# Designing a minibinder against FtsN, one substitution at a time

The target was the cell division protein FtsN from Enterobacterales.

Target sequence: MQPKPQETAKAKPAEKASSQRWMVQCGSFKGTDQAESVRAGLAFEGFESRITTGGGWNRVVIGPYKDRASADSTLKRLRSSGHSSCIPLSVGG

Starting binder sequence: EEEDFDDSDIDELLRMIVKLLRKFKSIIEEKDLPHIIRKAKVREIKRRFRRIFRKLASKTKDPKIIKLLKKHGKKVEKKFDKVISQ

Modelled complex:
Amino acid sequence: MQPKPQETAKAKPAEKASSQRWMVQCGSFKGTDQAESVRAGLAFEGFESRITTGGGWNRVVIGPYKDRASADSTLKRLRSSGHSSCIPLSVGG
Amino acid sequence: EEEDFDDSDIDELLRMIVKLLRKFKSIIEEKDLPHIIRKAKVREIKRRFRRIFRKLASKTKDPKIIKLLKKHGKKVEKKFDKVISQ
Repeated sequence: MQPKPQETAKAKPAEKASSQRWMVQCGSFKGTDQAESVRAGLAFEGFESRITTGGGWNRVVIGPYKDRASADSTLKRLRSSGHSSCIPLSVGG
Repeated sequence: EEEDFDDSDIDELLRMIVKLLRKFKSIIEEKDLPHIIRKAKVREIKRRFRRIFRKLASKTKDPKIIKLLKKHGKKVEKKFDKVISQ
């Protein structure tokens, strides 16, 4: 997880530090059909997701989230809806 | 009126589904809503859902994906019908 920042009476951490976004990945597939099926299933459970392609893989992702806690909350909801294969990702530029 | 667009059209329809289901959840969780009003709101949600679903199904040519969409759609409609039949 991210290391703990300083405790000097700050109002809020630098959650807008552009390279500290979080995503939830709910699968990575060679076939676009498989990825689209997962994306449709997530939509029917109320989760907005998208498919990103790279390296011959189609990844189903939800987000972005400003911090890990928000991604973890979504993972909890996903598991309750039967989507237990989702994992958190830290994405950055 | 309608061109057969790529994933961008399907993507928009899926987003509409997500927004509609979020509205459904909000209606269900509203504690001060009279049951008659709740039923009417959910009937309208169901009508819009069916329209969006038909468009989504018409843009998908793969019979395996159509089968999965129908399965998901049936589960969602059962949730609507449960509220309407109270």

No binding was measured here: the structures were computed, and the effect of each sequence change was inferred from how a structure prediction model rated the interface.

## V18A

The first design carried the substitution V18A. V18 sat on the binder's helix 1, against A43, G46, F47 and E48 of the target. With V18A in place, the binder appeared to outbind the starting design by a wide margin, by prediction, so A18 was carried forward. A18 still touched the same four target residues. Nearby, the binder's K19 now lay against E48, and its R22 reached G46, hydrogen-bonding to the backbone there. A likely reason is size: the smaller side chain may have let its neighbours come closer.

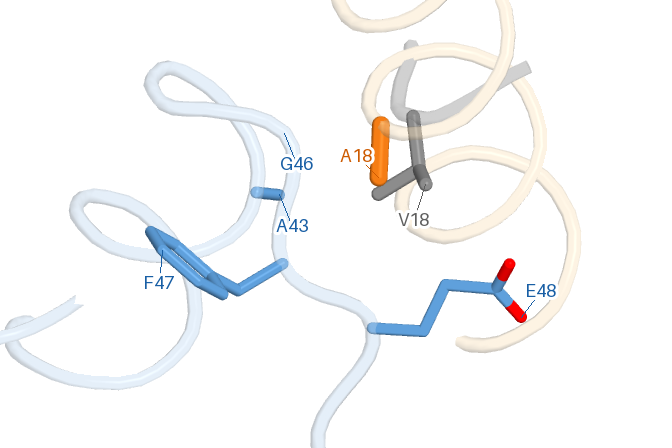
V18A beside target residues A43, G46, F47 and E48, with the old side chain gray, the new one orange and the target blue. Here and below, any dashes link polar atoms that lie close in one sampled model; the text follows the consensus of the predictions, so the two can differ.

## F49I

The next design tested F49I. F49, on the binder's helix 2, rested against the target's F44. If the running best were edited by F49I, it was predicted to bind the target less strongly, and the substitution was dropped. I49 kept no lasting contact with the target, although the binder's V76 picked up F44. The binder's R15 also lost its salt bridge with E48. Isoleucine is not aromatic, and it probably could not replace the ring-to-ring contact with F44.

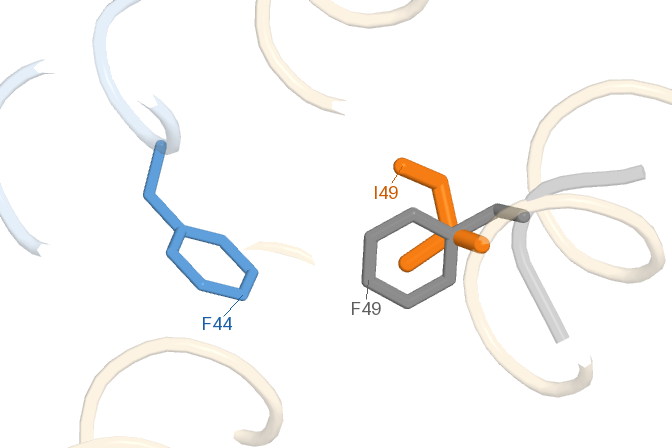
F49I beside target residue F44.

## A18Y

This design returned to position 18 with A18Y. A18 lay against the target's A43, G46, F47 and E48. Predicted binding verdict, A18Y in the binder: much worsened. A18 stayed. The model did not place Y18 reliably, so its contacts cannot be read. Tyrosine is far larger than alanine, and bulk is the plausible problem at a spot where shrinking the side chain had helped.

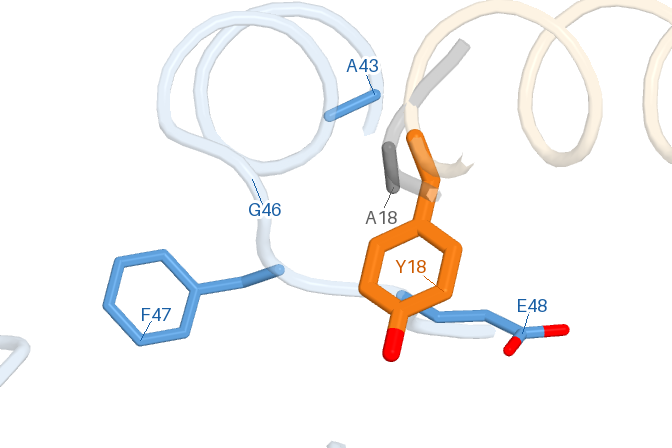
A18Y beside target residues A43, G46, F47 and E48.

## L68G

The substitution here was L68G. L68, on helix 3 of the binder, touched the target's S37. With L68G in place, the target was predicted to be engaged about as well as by the running best, which stayed unchanged. G68 has no side chain to offer and made no lasting contact. Elsewhere the binder's L56 and V76 gained F44, and its I65 gained E36. Those contacts may have made up for the loss, and a greasy leucine against a small polar serine was perhaps worth little to begin with.

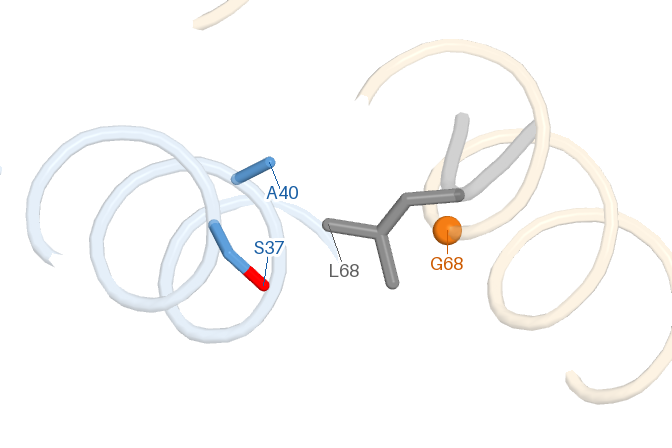
L68G beside target residues S37 and A40.

## R22Q

This design carried R22Q. R22, on helix 1, hydrogen-bonded to the backbone of the target's G46 and formed a salt bridge with E48. With R22Q in place, the binder appeared roughly to match the running best, by prediction, and R22 was retained. Q22 kept the hydrogen bond to G46 but, being uncharged, could not keep the salt bridge. The binder's R15 lost its own salt bridge with E48 too, while K75 gained one with E45. The polar contact with G46 may have been enough at this position.

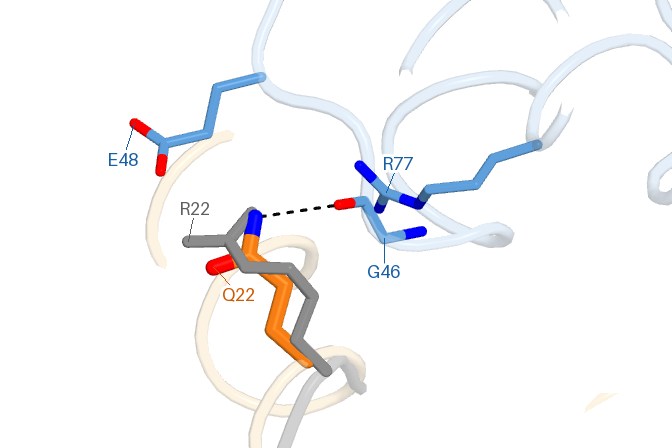
R22Q beside target residues G46, E48 and R77.

## R22Q with L69A

Here R22Q was combined with L69A. R22 had the contacts just described, and L69, on the binder's helix 3, lay against the target's F44. If the running best were edited by this pair, it was predicted to bind the target less strongly, and neither change was kept. Q22 again held G46, and A69 still touched F44. Since R22Q alone had made little difference, suspicion falls on L69A: alanine offers F44 less greasy surface than leucine. L69A was never tried alone, so this remains an inference.

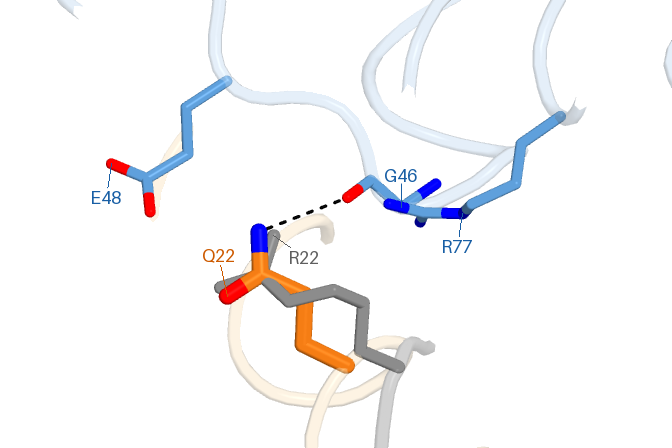
R22Q, from the design that paired it with L69A, beside target residues G46, E48 and R77.

## D62N

The substitution was D62N. D62 sat in a loop of the binder, close to the target's D33, so two negative charges faced each other. Predicted binding verdict, D62N in the binder: improved. N62 joined A18 in the new running best. N62 formed a hydrogen bond with D33, and the binder's I65 and V76 gained contacts with E36 and F44, though R15 lost its salt bridge with E48. The simplest explanation is that a repulsion was replaced by an attraction, with almost no change in size.

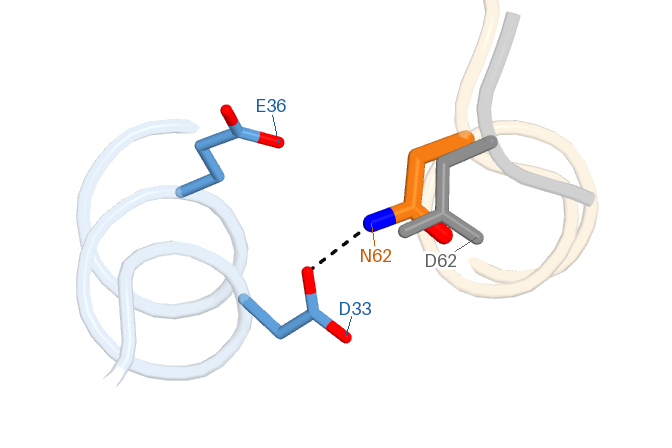
D62N beside target residues D33 and E36.

## R15N

This design tested R15N. R15, on helix 1, lay along the target's E48, no longer in a salt bridge with it. With R15N in place, the target was predicted to be engaged about as well as by the running best, and R15 was retained. N15 still touched E48, while the binder's L14 lost A40. With no salt bridge left to break, giving up the positive charge probably cost little.

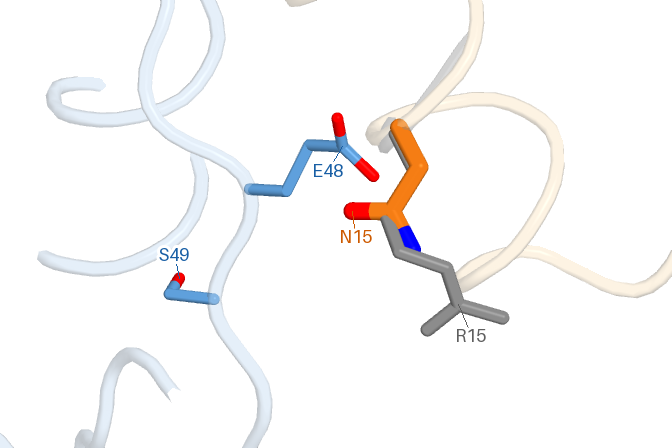
R15N beside target residues E48 and S49.

## L21D

Next came L21D. L21, on helix 1 of the binder, rested against the target's F44. With L21D in place, the binder appeared to underperform the running best badly, by prediction, and L21 was restored. D21 left F44 and turned to E45 and G46, hydrogen-bonding to the backbone of G46. That new bond did not rescue the design. A charged side chain is a poor partner for an aromatic ring like F44, and here it also sat near the negative E45.

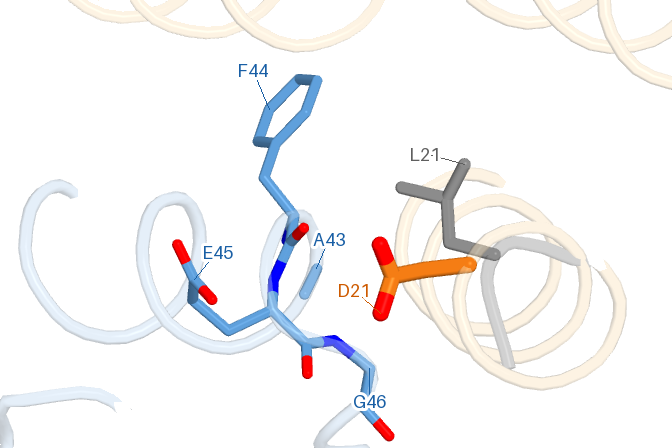
L21D beside target residues A43, F44, E45 and G46.

## R15Y

Position 15 was tried again, with R15Y. R15 still lay along the target's E48. If the running best were edited by R15Y, it was predicted to bind the target less strongly, and the substitution was dropped. Y15 also touched E48, but the binder's R22 lost its hydrogen bond to the backbone of G46, and V76 lost F44. The bulky ring may have disturbed its neighbours, since the smaller N15 had been tolerated.

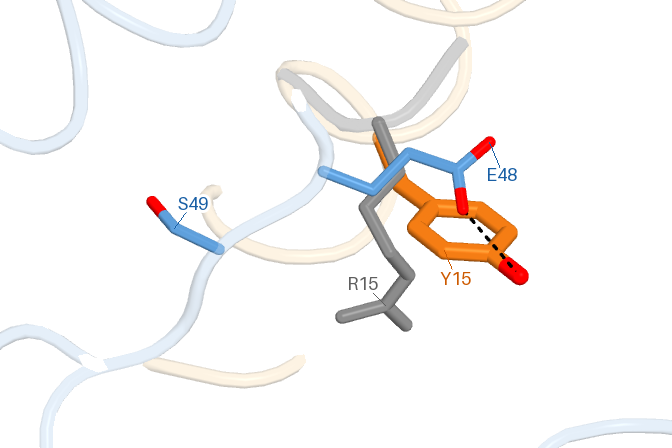
R15Y beside target residues E48 and S49.

## A18Q with R22H

This design paired A18Q with R22H. A18 touched the target's A43, G46, F47 and E48; R22 held G46 and E48. Predicted binding verdict, A18Q and R22H in the binder: much worsened. Both were rejected. Neither new side chain was placed reliably, so the contacts explain nothing, and the two effects cannot be separated. Glutamine is, however, another side chain larger than alanine at position 18.

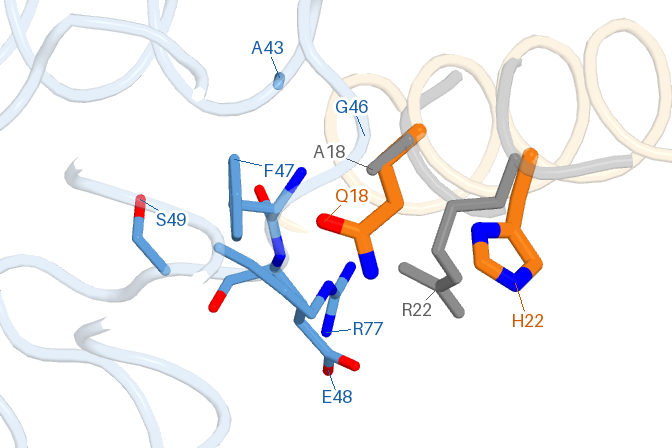
A18Q and R22H beside target residues A43, G46, F47, E48, S49 and R77.

## F49A

Position 49 came up again with F49A. F49 lay against the target's F44. With F49A in place, the target was predicted to be engaged far worse than by the running best, and F49 stayed. A49 made no lasting contact with the target; the binder's V76 also lost F44, and I65 lost S37. Alanine is too small to fill the space of a phenylalanine, which probably left F44 poorly covered.

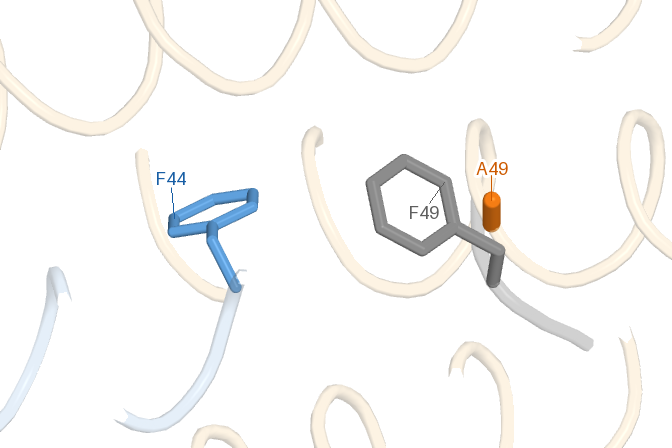
F49A beside target residue F44.

## I17V with A18V

Here I17V was combined with A18V, which restored the starting residue at 18. I17, on helix 1, touched the target's F44, and A18 its usual four residues. With both in place, the binder appeared to fall far short of the running best, by prediction, and neither was kept. V17 and V18 held the same target residues as before, but the binder's K19 lost E48, and R22 lost G46. Those are the contacts that had appeared with V18A, so the extra bulk at 18 is a reasonable suspect. The part played by I17V is unknown.

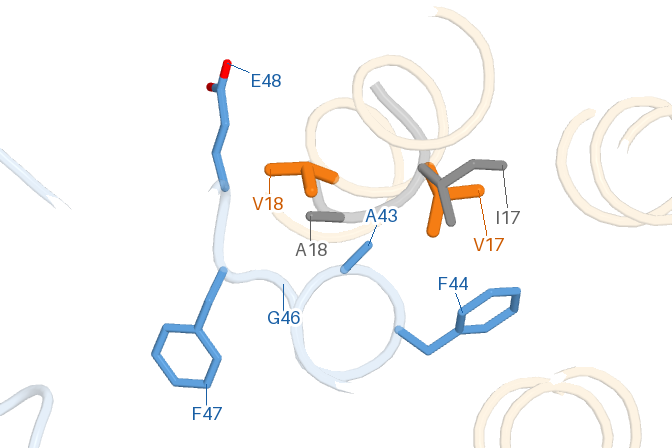
I17V and A18V beside target residues A43, F44, G46, F47 and E48.

## K19D

This design carried K19D. K19, on helix 1, lay against the target's E48. If the running best were edited by K19D, it was predicted to bind the target about as strongly, and K19 was retained. D19 had no lasting contact, as might be expected of a negative side chain near a negative E48. R22 also lost its salt bridge with E48. The contact made by K19 was apparently dispensable.

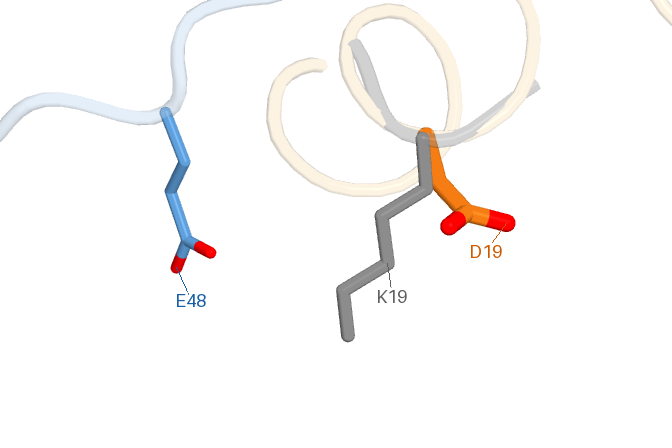
K19D beside target residue E48.

## R15M

Another substitution at position 15 followed, R15M. R15 lay along the target's E48. Predicted binding verdict, R15M in the binder: steady. The running best was unchanged. M15 made only slight contact with E48 and R50, and the binder's V76 lost F44. Methionine has no charge, which again suggests that this position did not depend on one.

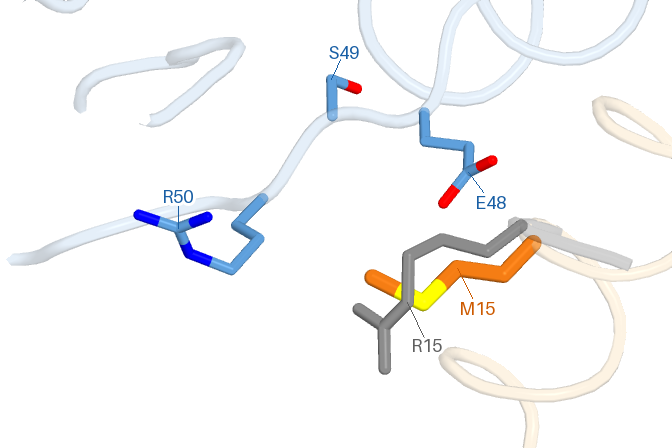
R15M beside target residues E48, S49 and R50.

## K19Q

Position 19 was revisited with K19Q. K19 lay against the target's E48. With K19Q in place, the target was predicted to be engaged about as well as by the running best, and K19 stayed. Q19 hydrogen-bonded to E48, while V76 lost F44. An uncharged polar side chain seemed to serve as well as lysine here.

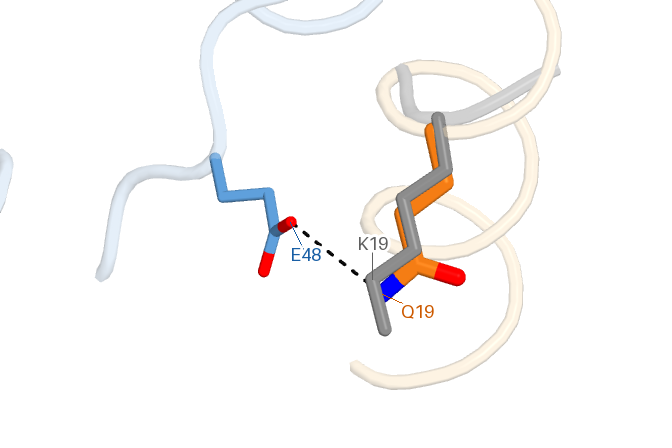
K19Q beside target residue E48.

## I17W with H72L

This design joined I17W to H72L. I17 touched the target's F44; H72, on the binder's helix 3, touched G41 and F44. With both in place, the binder appeared to underperform the running best by a wide margin, by prediction, and both were dropped. Neither W17 nor L72 was placed reliably, so the contacts give no explanation, and the blame cannot be divided.

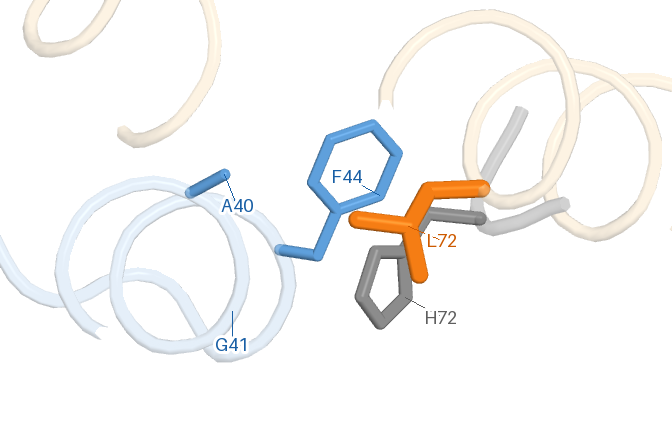
H72L, from the design that paired it with I17W, beside target residues A40, G41 and F44.

## D11S with L21M

The pair here was D11S and L21M. D11, on helix 1, formed a salt bridge with the target's R39, and L21 rested against F44. If the running best were edited by this pair, it was predicted to bind the target more strongly, and both changes were carried forward. S11 made only slight contact with R39, M21 kept F44, and the binder's I17 gained A43. Methionine is greasy like leucine, so it suits F44, but the pair was never split and the gain belongs to neither change alone.

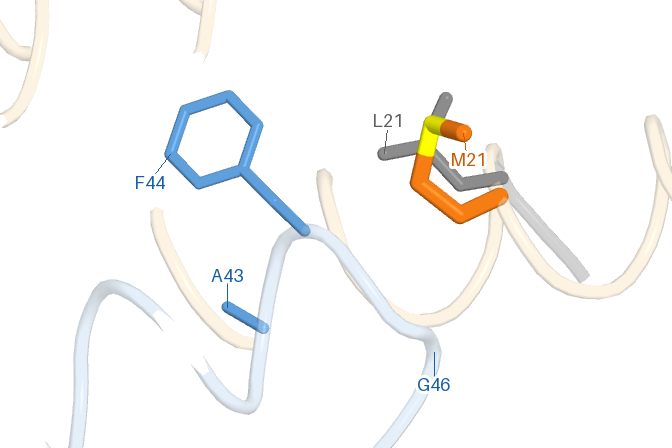
L21M, from the design that paired it with D11S, beside target residues A43, F44 and G46.

## K82A

The last design tested K82A. K82, on helix 3, had no lasting contact with the target. Predicted binding verdict, K82A in the binder: steady. K82 was retained. A82 touched nothing on the target either, so little effect was to be expected.

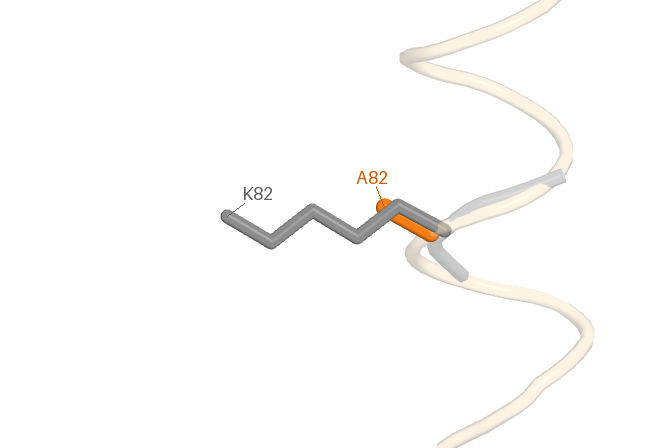
K82A, with no target residue close enough to be drawn.

## The overall best design

The overall best design carried V18A, D62N, D11S and L21M, and was predicted to bind far more strongly than the starting design.

Final binder sequence: EEEDFDDSDISELLRMIAKLMRKFKSIIEEKDLPHIIRKAKVREIKRRFRRIFRKLASKTKNPKIIKLLKKHGKKVEKKFDKVISQ

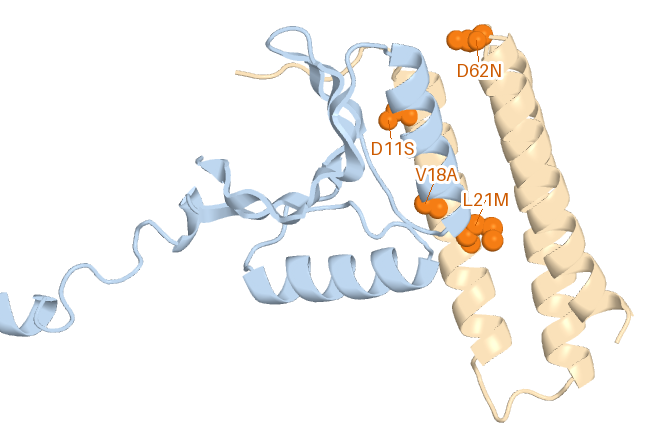
The whole final complex, with the target pale blue, the binder pale orange and the side chains that differ from the start as orange spheres.

## What this target wants from a binder

The predictions favor a greasy, partly aromatic pocket around the target's F44. In the final model the binder's I17, M21, F49, F53, L69 and H72 all touched it. Position 49 wants phenylalanine: isoleucine was predicted worse and alanine far worse. Position 21 wants a greasy side chain, not aspartate. Leucine at 69 looks worth keeping, though its alanine variant was tested only alongside R22Q.

Position 18, facing A43, G46, F47 and E48, wants to be small. Alanine was favored over valine and tyrosine, and the paired designs with glutamine or valine there agreed.

Near D33, the predictions favor a neutral side chain that can hydrogen-bond, such as N62, over a negative one. Around E48, positions 15, 19 and 22 tolerated several replacements, so exact charge seemed to matter little there, but tyrosine at 15 is best avoided. L68 and K82 also appeared replaceable, at least by the single substitutions tried.